# Mutating a nanobody against a LytTR family regulator

The target is a LytTR family transcriptional regulator from Bacillaceae, possibly a single domain of it: MRATIKLEMLVDVTAENKYAMGAEIFVAGELVKVASLYVTAESGNQAIYLAIARVLEELPNEVDSVLFRSSHRQFIKRTKLRERFEVIADGKTLYFQKVRKQHIALLLADDAIKRQADCIANI

The starting binder is a 117-residue nanobody: QVQLVESGGGLVQPGGSLRLSCAASRSIFGAFKVGWYRQAPGKERESVASHFSDGTIYYADSVKGRFTISRDNAKNTVYLQMNSLKPEDTAVYYCTTLSLSEKRSSWGQGTQVTVSS

The two are predicted to dock like this:
């Protein structure tokens, strides 16, 4: 079974080491969850790592492959990303694709900045 | 637990119009998304129109230019104006809200729209 994750990041410019991540979580082609995450990280790359780890925890056990789609430049170097995330993949096959800005995921990230808190909500 | 009640469905001829209303039992001002889904017999539920908290609106390709979503936060009401209706628009239409602060979606019971000669 495949999941697709649309993922976007914003930097909270009013706070040091704070990043917001928005995610739309699709399982078998249907949107099942959204995430609005407010994370402490030393870099945008670390924030993305933490967000991906958190999103993977929300997937049903039946999911064995995951496609992450983001406008973030890190997603250009797909092989390097797969290697970096191998530990948290927990036997899942991870794919990465750089795409244009995912508007809803950006809104979710913006909401996390406004609330300064995490939220995961079922659809 | 917000309660959502849809109204305005019915039987209409092709090319006709209907306006659906969705009354919320309490404020939906803070909702991240309000929207309309539909489900035809034997088909999967599909998103029809979504109105996000920043004012952005999305429509399914099959309804663009024919349907208009709007919301009135003071009346706690969401609307769907449906023009130029086609038989393939026949479905049960559901109102939904997504609240991030409450970490949940809420759904109405649905209203039937039937488009036939």
């Amino acid at each position: 079974m495949r999941a697709t994750i649309k993922l976007e990041m914003l930097v909270d410019v009013t706070a040091e080491n704070k990043y917001a991540m928005g995610a739309e979580i699709f399982v078998a082609g249907e949107l099942v969850k959204v995430a609005s995450l407010y994370v402490t990280a030393e870099s945008g790359n670390q924030a993305i790592y933490l967000a991906i780890a958190r999103v993977l925890e929300e997937l049903p056990n039946e999911v064995d492959s995951v496609l992450f789609r983001s406008s973030h430049r890190q997603f250009i170097k797909r092989t390097k990303l797969r290697e970096r995330f191998e530990v948290i993949a927990d036997g899942k096959t991870l794919y990465f694709q750089k795409v244009r800005k995912q508007h809803i995921a950006l809104l979710l990230a913006d909401d996390a900045i406004k609330r300064q808190a995490d939220c995961i909500a079922n659809i | 637990q917000v309660q959502l009640v849809e109204s305005g469905g019915g039987l209409v001829q092709p090319g006709g119009s209907l306006r659906l209303s969705c009354a919320a039992s309490r404020s939906i001002f803070g909702a991240f998304k309000v929207g309309w889904y539909r489900q035809a017999p034997g088909k999967e539920r599909e998103s029809v129109a979504s109105h996000f908290s920043d004012g952005t609106i999305y429509y399914a390709d099959s309804v663009k230019g024919r349907f208009t979503i709007s919301r009135d936060n003071a009346k706690n009401t969401v609307y769907l104006q449906m023009n130029s209706l086609k038989p393939e628009d026949t479905a049960v239409y559901y109102c939904t809200t997504l609240s991030l602060s409450e970490k949940r979606s809420s759904w109405g019971q649905g209203t039937q729209v039937t488009v036939s000669s």

The site includes a target helix, bearing His103, Ile104, Leu107, Leu108 and Asp111, and a strand running from Cys119 toward the terminal Ile123. The nanobody starts with CDR1 and CDR2 against the helix, while CDR3 reaches both helix and strand. Residues are numbered sequentially along each chain, not by an antibody scheme.

Nothing here is measured in a lab: every structure and every effect on binding is a computed prediction.

## Candidate 1: Ser105Ile

The binder's Ser105, in CDR3, hydrogen-bonds to the backbone of target Asn122 and rests against Ile123. Replacing it with isoleucine is predicted to diminish binding, so the starting design remains the running best. No reliable pose emerges. Losing the serine hydroxyl may cost more than the added bulk repays in this setting.

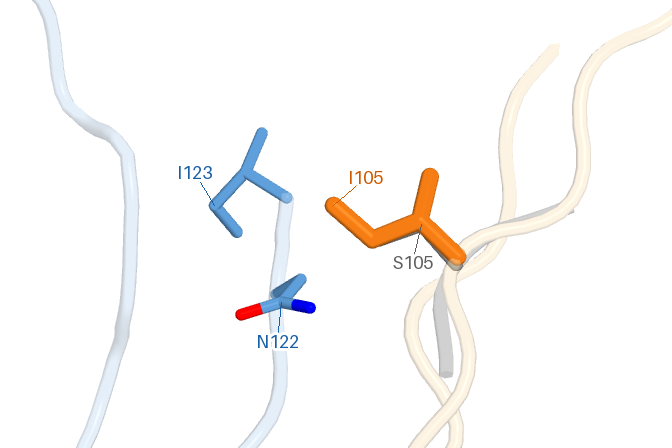
Ser105Ile overlaid on the earlier pose near target Asn122 and Ile123, with the old side chain gray, the new one orange and target residues blue. In every panel, a dashed line is a polar contact in that particular model; the description keeps to bonds found in a majority of the models.

## Candidate 2: Lys103Glu

Lys103 in CDR3 lies against target Cys119. Reversing its charge is predicted to boost binding, and this becomes the running best. The glutamate touches target Cys119, Ile120 and Ala121 and hydrogen-bonds to the Ile120 backbone, although binder Tyr58 and Leu100 each lose a contact. A closer fit along the strand is a likelier explanation than charge, since no salt bridge appears.

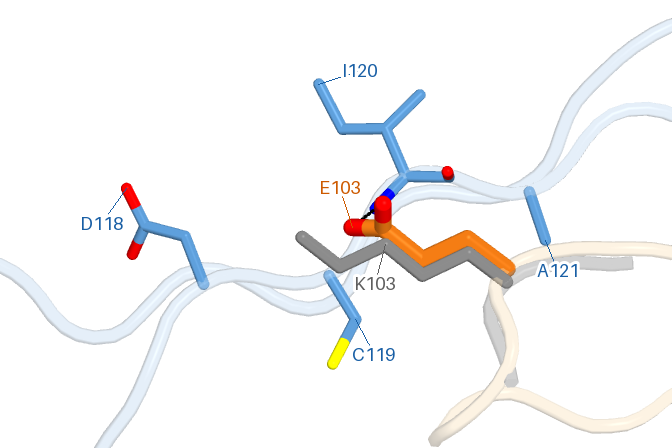
Lys103Glu beside target Asp118, Cys119, Ile120 and Ala121.

## Candidate 3: Phe32Leu/Ser50Ala/Ser105Ile

Phe32 in CDR1 covers target Ile104, Leu107 and Leu108, while Ser50 in CDR2 has no consistent partner. Binder Ser105 holds target Asn122 and Ile123. The trio is predicted to diminish binding sharply and is dropped. The binder cannot be placed with confidence, perhaps because its hold on helix and strand is disturbed at once.

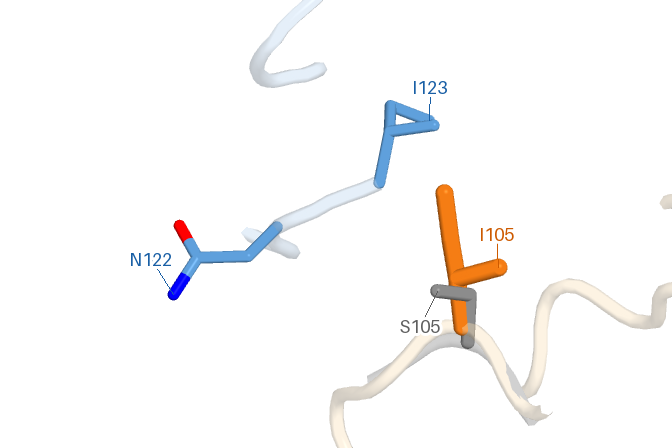
Ser105Ile overlaid on the earlier pose beside target Asn122 and Ile123.

## Candidate 4: Ser53Ile/Leu100Asp/Ser105Gly

Ser53 in CDR2 grazes target Leu107, Leu100 in CDR3 meets target Leu108 and Asp111, and Ser105 bonds to target Asn122. Predicted binding falls steeply, leaving the running best unchanged and no dependable pose. Aspartate could be repelled by target Asp111, and glycine could loosen the loop, but their effects cannot be separated.

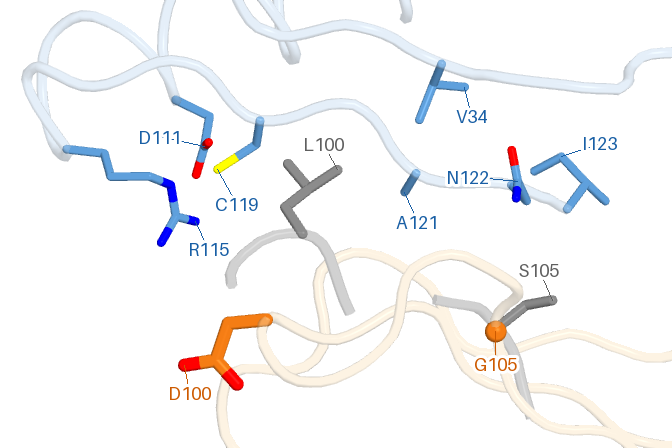
Leu100Asp and Ser105Gly overlaid on the earlier pose near target Asp111, Arg115, Asn122 and Ile123.

## Candidate 5: Phe32Leu/Ser99Asp

Binder Phe32 sits on the helix's hydrophobic patch, and Ser99 in CDR3 only brushes target Ala121. This pair is predicted to diminish binding greatly and is set aside. The pose is uncertain. Leucine offers less surface than the ring, though the new charge may also contribute.

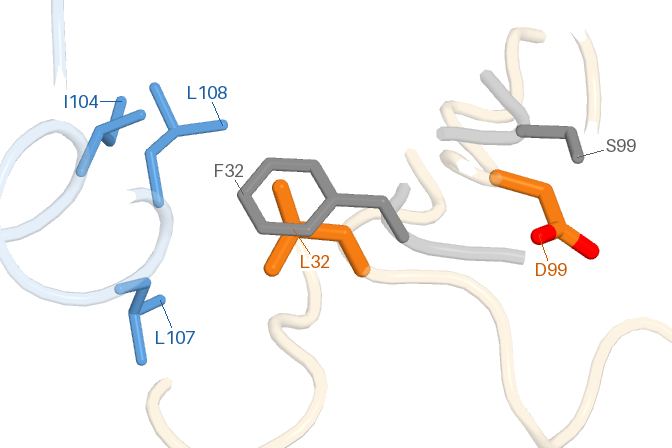
The Phe32Leu/Ser99Asp candidate near target Ile104, Leu107 and Leu108.

## Candidate 6: Leu100Thr/Ser105Leu

Both mutations lie in CDR3, where Leu100 contacts target Leu108 and Asp111, and Ser105 contacts target Asn122 and Ile123. A large predicted loss of binding follows, and neither is kept. No trustworthy pose is available, but threonine is plausibly too short and polar to replace leucine against the helix.

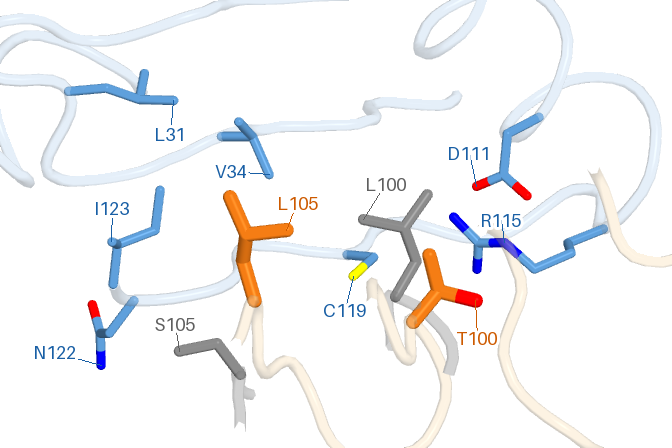
Leu100Thr and Ser105Leu near target Val34, Asp111, Cys119, Asn122 and Ile123.

## Candidate 7: Phe52Trp/Arg104Tyr

Phe52 in CDR2 leans on target Ile104 and Leu107, while Arg104 in CDR3 skims target Ala121 and Asn122. Together the mutations are predicted to diminish binding severely, so candidate 2 stands. The binder finds no convincing placement. Tryptophan may fit the helix poorly, though the tyrosine could also be responsible.

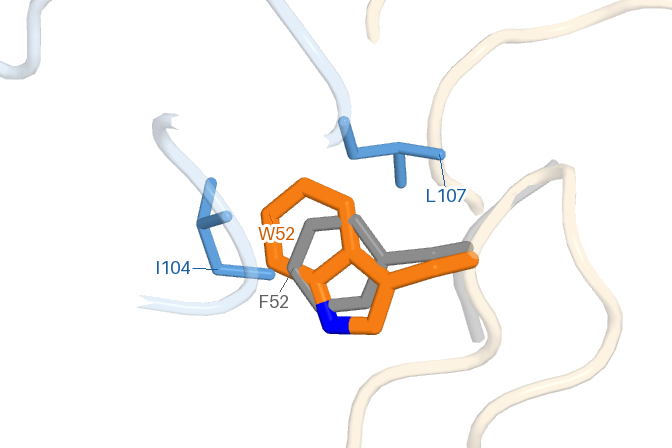
Phe52Trp beside target Ile104 and Leu107.

## Candidate 8: Lys33Ala/Ser105Ile

The binder's Lys33, in CDR1, makes no lasting target contact. Its Ser105 hydrogen-bonds with target Asn122 and touches Ile123. The combination is predicted to boost binding and becomes the running best, with Glu103 retained.

The pose shifts. Ile105 keeps a backbone hydrogen bond with target Asn122 and nestles among target Lys33, Val34, Ala121, Asn122 and Ile123. The framework joins in: Tyr37 meets target Leu31, Arg45 bonds to the Gly29 backbone, and Glu44 trades an unfavorable approach to target Glu30 for a hydrogen bond with Thr4. Binder Phe32 lets go of target Ile104, and binder Asp54 of target His103.

Ser105Ile fared poorly in candidates 1 and 3, so context evidently matters. Ala33 has no steady contact, but removing the lysine may permit a pose that suits the isoleucine.

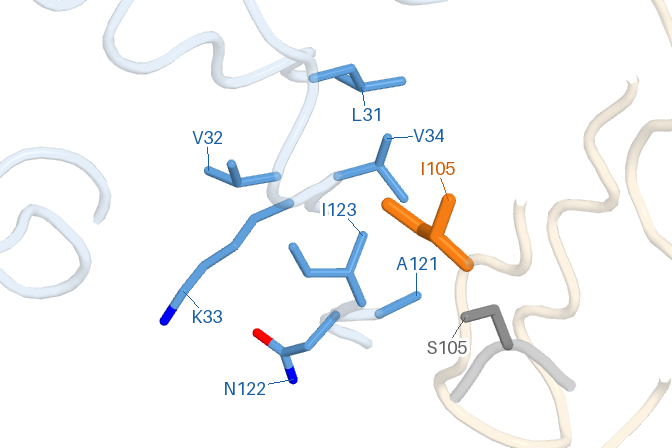
Ser105Ile among target Lys33, Val34, Ala121, Asn122 and Ile123.

## Candidate 9: Phe52Leu/Leu100Arg

Binder Phe52 now rests on target Leu107, and binder Leu100 spans target Leu108, Asp111 and Cys119. These mutations are predicted to diminish binding substantially and are discarded. No pose is credible. Although arginine could in principle pair with Asp111, its charge may be unwelcome beside Leu108, and an aromatic ring is lost too.

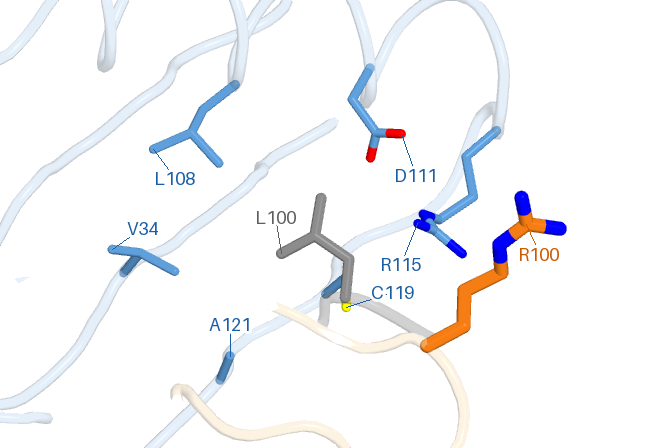
Leu100Arg overlaid on the earlier pose near target Leu108, Asp111, Arg115 and Cys119.

## Candidate 10: Phe32Asp/Phe52Met

Both binder rings contact target Leu107, with Phe32 also reaching Leu108 and Asp111. Replacing them brings a steep drop in predicted binding, and candidate 8 stays ahead. The placement is unreliable, but a carboxylate facing two leucines and another acid is a likely liability.

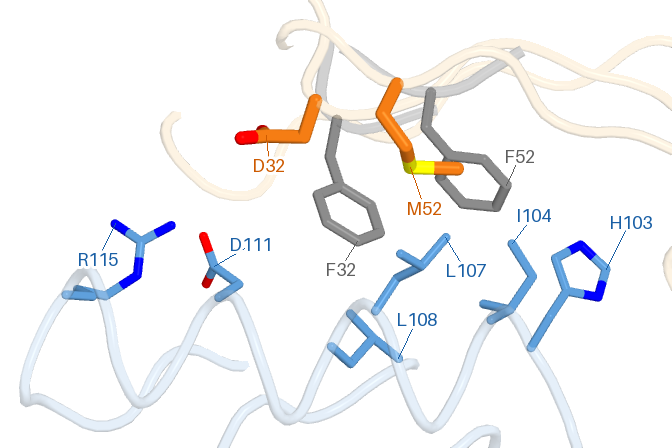
Phe32Asp and Phe52Met along target Ile104, Leu107, Leu108 and Asp111.

## Candidate 11: Phe32Leu/Phe52Tyr/Leu100Ile

Between them, these three binder residues cover target Leu107, Leu108, Asp111 and Cys119. The mutations are predicted to diminish binding heavily, and none is carried forward. The nanobody docks differently: Leu32 moves to target Val34, Tyr52 hydrogen-bonds to target Asp111 and Arg115, and Ile100 makes only glancing contacts. The new bonds apparently cannot replace the original hydrophobic fit.

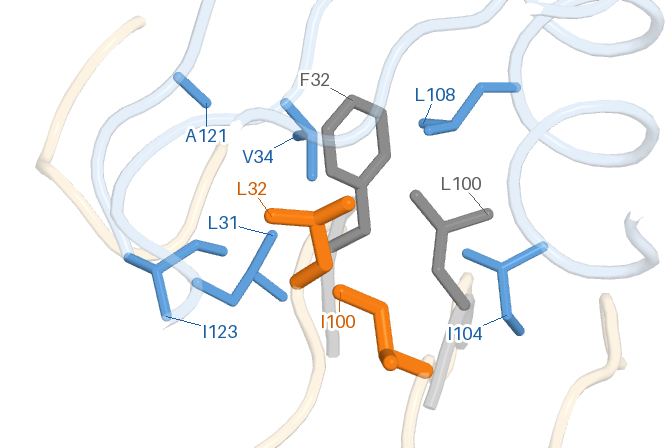
Leu100Ile and Phe32Leu near target Leu31, Val34, Ile104 and Leu108, with the old binder overlaid on the new pose.

## Candidate 12: Phe32Leu

Here the CDR1 ring, which touches target Leu107, Leu108 and Asp111, is changed alone. Predicted binding is greatly diminished, so phenylalanine stays. Leucine still reaches both target leucines but misses Asp111, and binder Glu44 loses its bond to target Thr4. Hydrophobicity alone seems insufficient without the ring's breadth, which may also help explain candidates 3, 5 and 11.

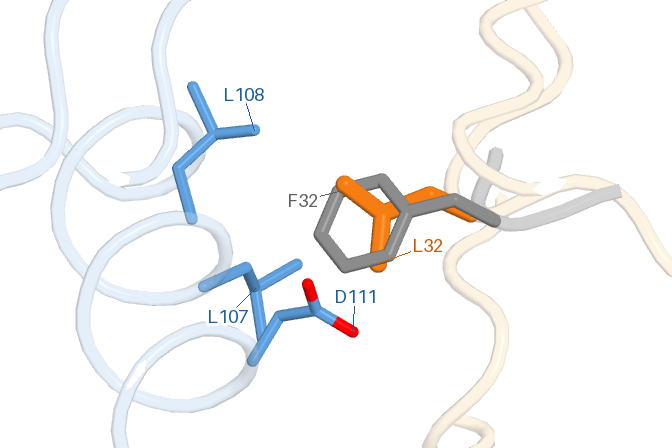
Phe32Leu beside target Leu107, Leu108 and Asp111.

## Candidate 13: Asp54Trp

Asp54 in CDR2 has no persistent target contact in the running best. Tryptophan here is predicted to diminish binding drastically and is rejected. No reliable pose results, and the contacts do not explain why.

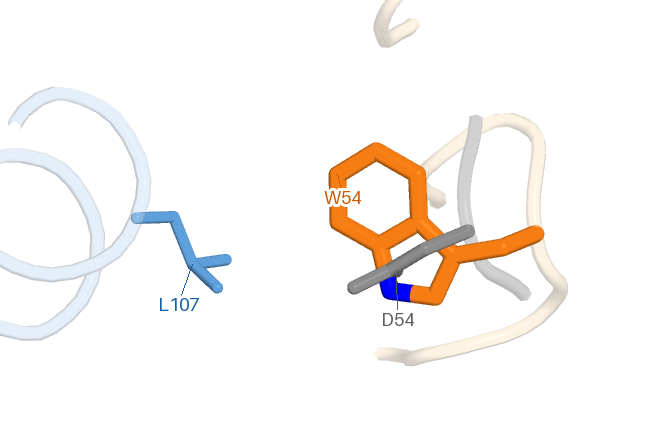
Asp54Trp overlaid on the earlier pose near target Leu107.

## Candidate 14: Phe32Tyr

This mutation adds a hydroxyl to the binder ring lying on target Leu107, Leu108 and Asp111. It is predicted to diminish binding, though less than leucine does, and the running best holds. Tyr32 hydrogen-bonds to the target Leu107 backbone and still touches Leu108 and Asp111. Other polar contacts appear, including a salt bridge from binder Asp54 to target Lys114, but binder Leu100 loses target Asp111 and Ile105 loses target Val34. Accommodating the hydroxyl may loosen the CDR3 fit.

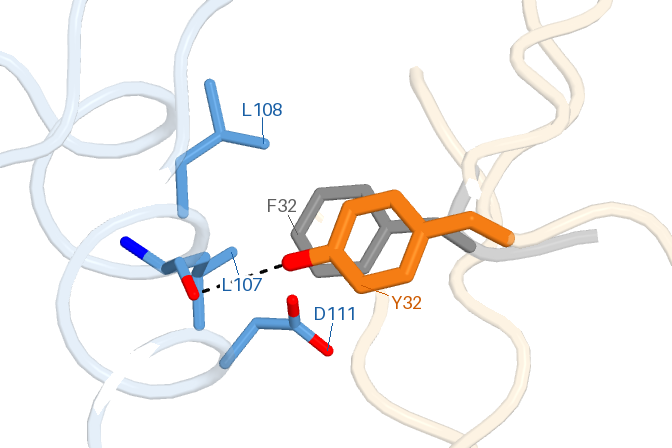
Phe32Tyr beside target Leu107, Leu108 and Asp111.

## Candidate 15: Tyr58Ile/Leu100Met/Glu103Lys

Tyr58 in CDR2 contacts target His103. In CDR3, Leu100 touches target Leu108, Asp111 and Cys119, while Glu103 touches target Ile120 and shares a backbone hydrogen bond with Asn122. The set is predicted to boost binding and takes over as the running best.

Ile58 keeps the histidine contact. Met100 gives up target Asp111 and gains Val34, suggesting that a flexible hydrophobic chain fits well between helix and strands. The restored Lys103 returns to target Cys119 and keeps the backbone bond, which needs no particular charge. No one mutation can be given the credit.

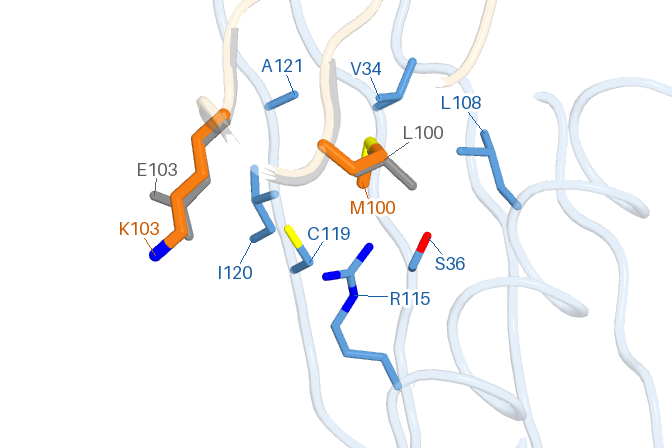
Leu100Met and Glu103Lys near target Val34, Leu108, Cys119, Ile120 and Ala121.

## Candidate 16: Phe29Ala/Ile58Lys/Ser101Glu

Binder Ile58 rests on target His103, whereas Phe29 in CDR1 and Ser101 in CDR3 have no stable partners. Binding is predicted to diminish, and the mutations are not kept. The pose shifts, bringing Lys58 onto target Ile104 and Glu101 just within reach of target Arg115. Binder Tyr37 leaves target Leu31, and binder Glu44 swings from target Thr4 back toward Glu30. This partial undoing of the framework contacts may account for the loss.

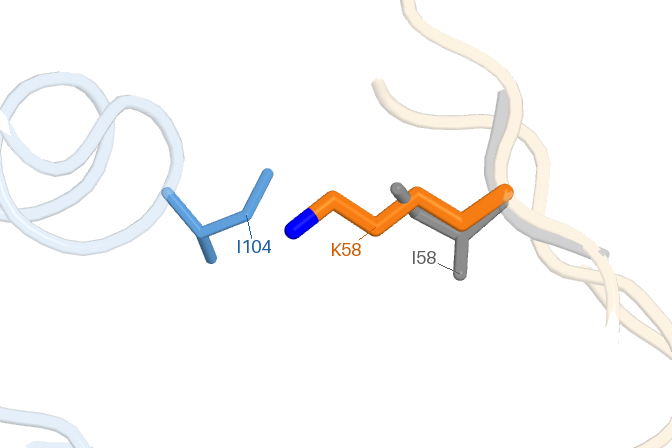
Ile58Lys beside target Ile104, with the old binder overlaid on the new pose.

## The overall best design

Candidate 15 finishes best, with a confidently modelled interface and far better predicted binding than the start. It carries Lys33Ala/Tyr58Ile/Leu100Met/Ser105Ile, with position 103 back at lysine.

Its sequence is: QVQLVESGGGLVQPGGSLRLSCAASRSIFGAFAVGWYRQAPGKERESVASHFSDGTIIYADSVKGRFTISRDNAKNTVYLQMNSLKPEDTAVYYCTTLSMSEKRISWGQGTQVTVSS

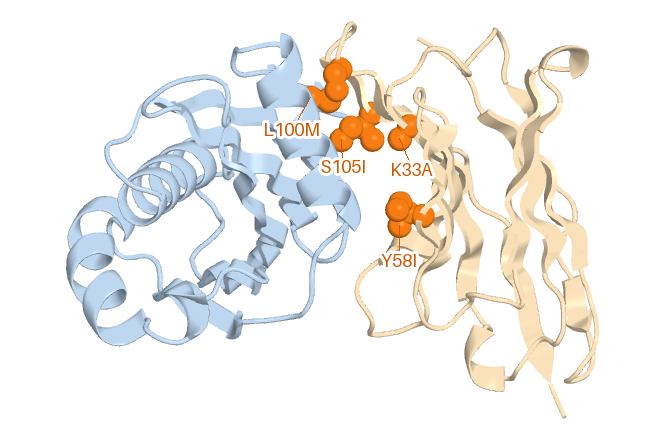
The final complex, with the target pale blue, the binder pale orange and side chains that differ from the start as orange spheres.

## What this target wants from a binder

On the helix, the predictions favor phenylalanine at binder position 32, covering target Leu107, Leu108 and Asp111. Both leucine and tyrosine do worse there. Phe52, against target Ile104 and Leu107, also looks worth keeping, though it is only replaced alongside other mutations. Tyrosine and isoleucine at position 58 can each contact target His103.

In CDR3, they favor methionine or leucine at position 100, against target Leu108 and Cys119. Isoleucine at 105 suits the end of the target strand, but is favored only in designs that also carry Ala33. Position 103 accepts either charge and, like 105, bonds to the target Asn122 backbone.

The framework completes the modelled interface: Tyr37 and Trp107 touch target Leu31, Glu44 bonds to target Thr4, and Arg45 and Asp61 form salt bridges with target Glu30 and Arg100, respectively.

The predictions argue against tryptophan at binder position 54 and, on evidence from combined mutations, against charged or short polar residues at 100 and poses that bring binder Glu44 near target Glu30. Extra hydrogen bonds do not appear to repay lost hydrophobic packing.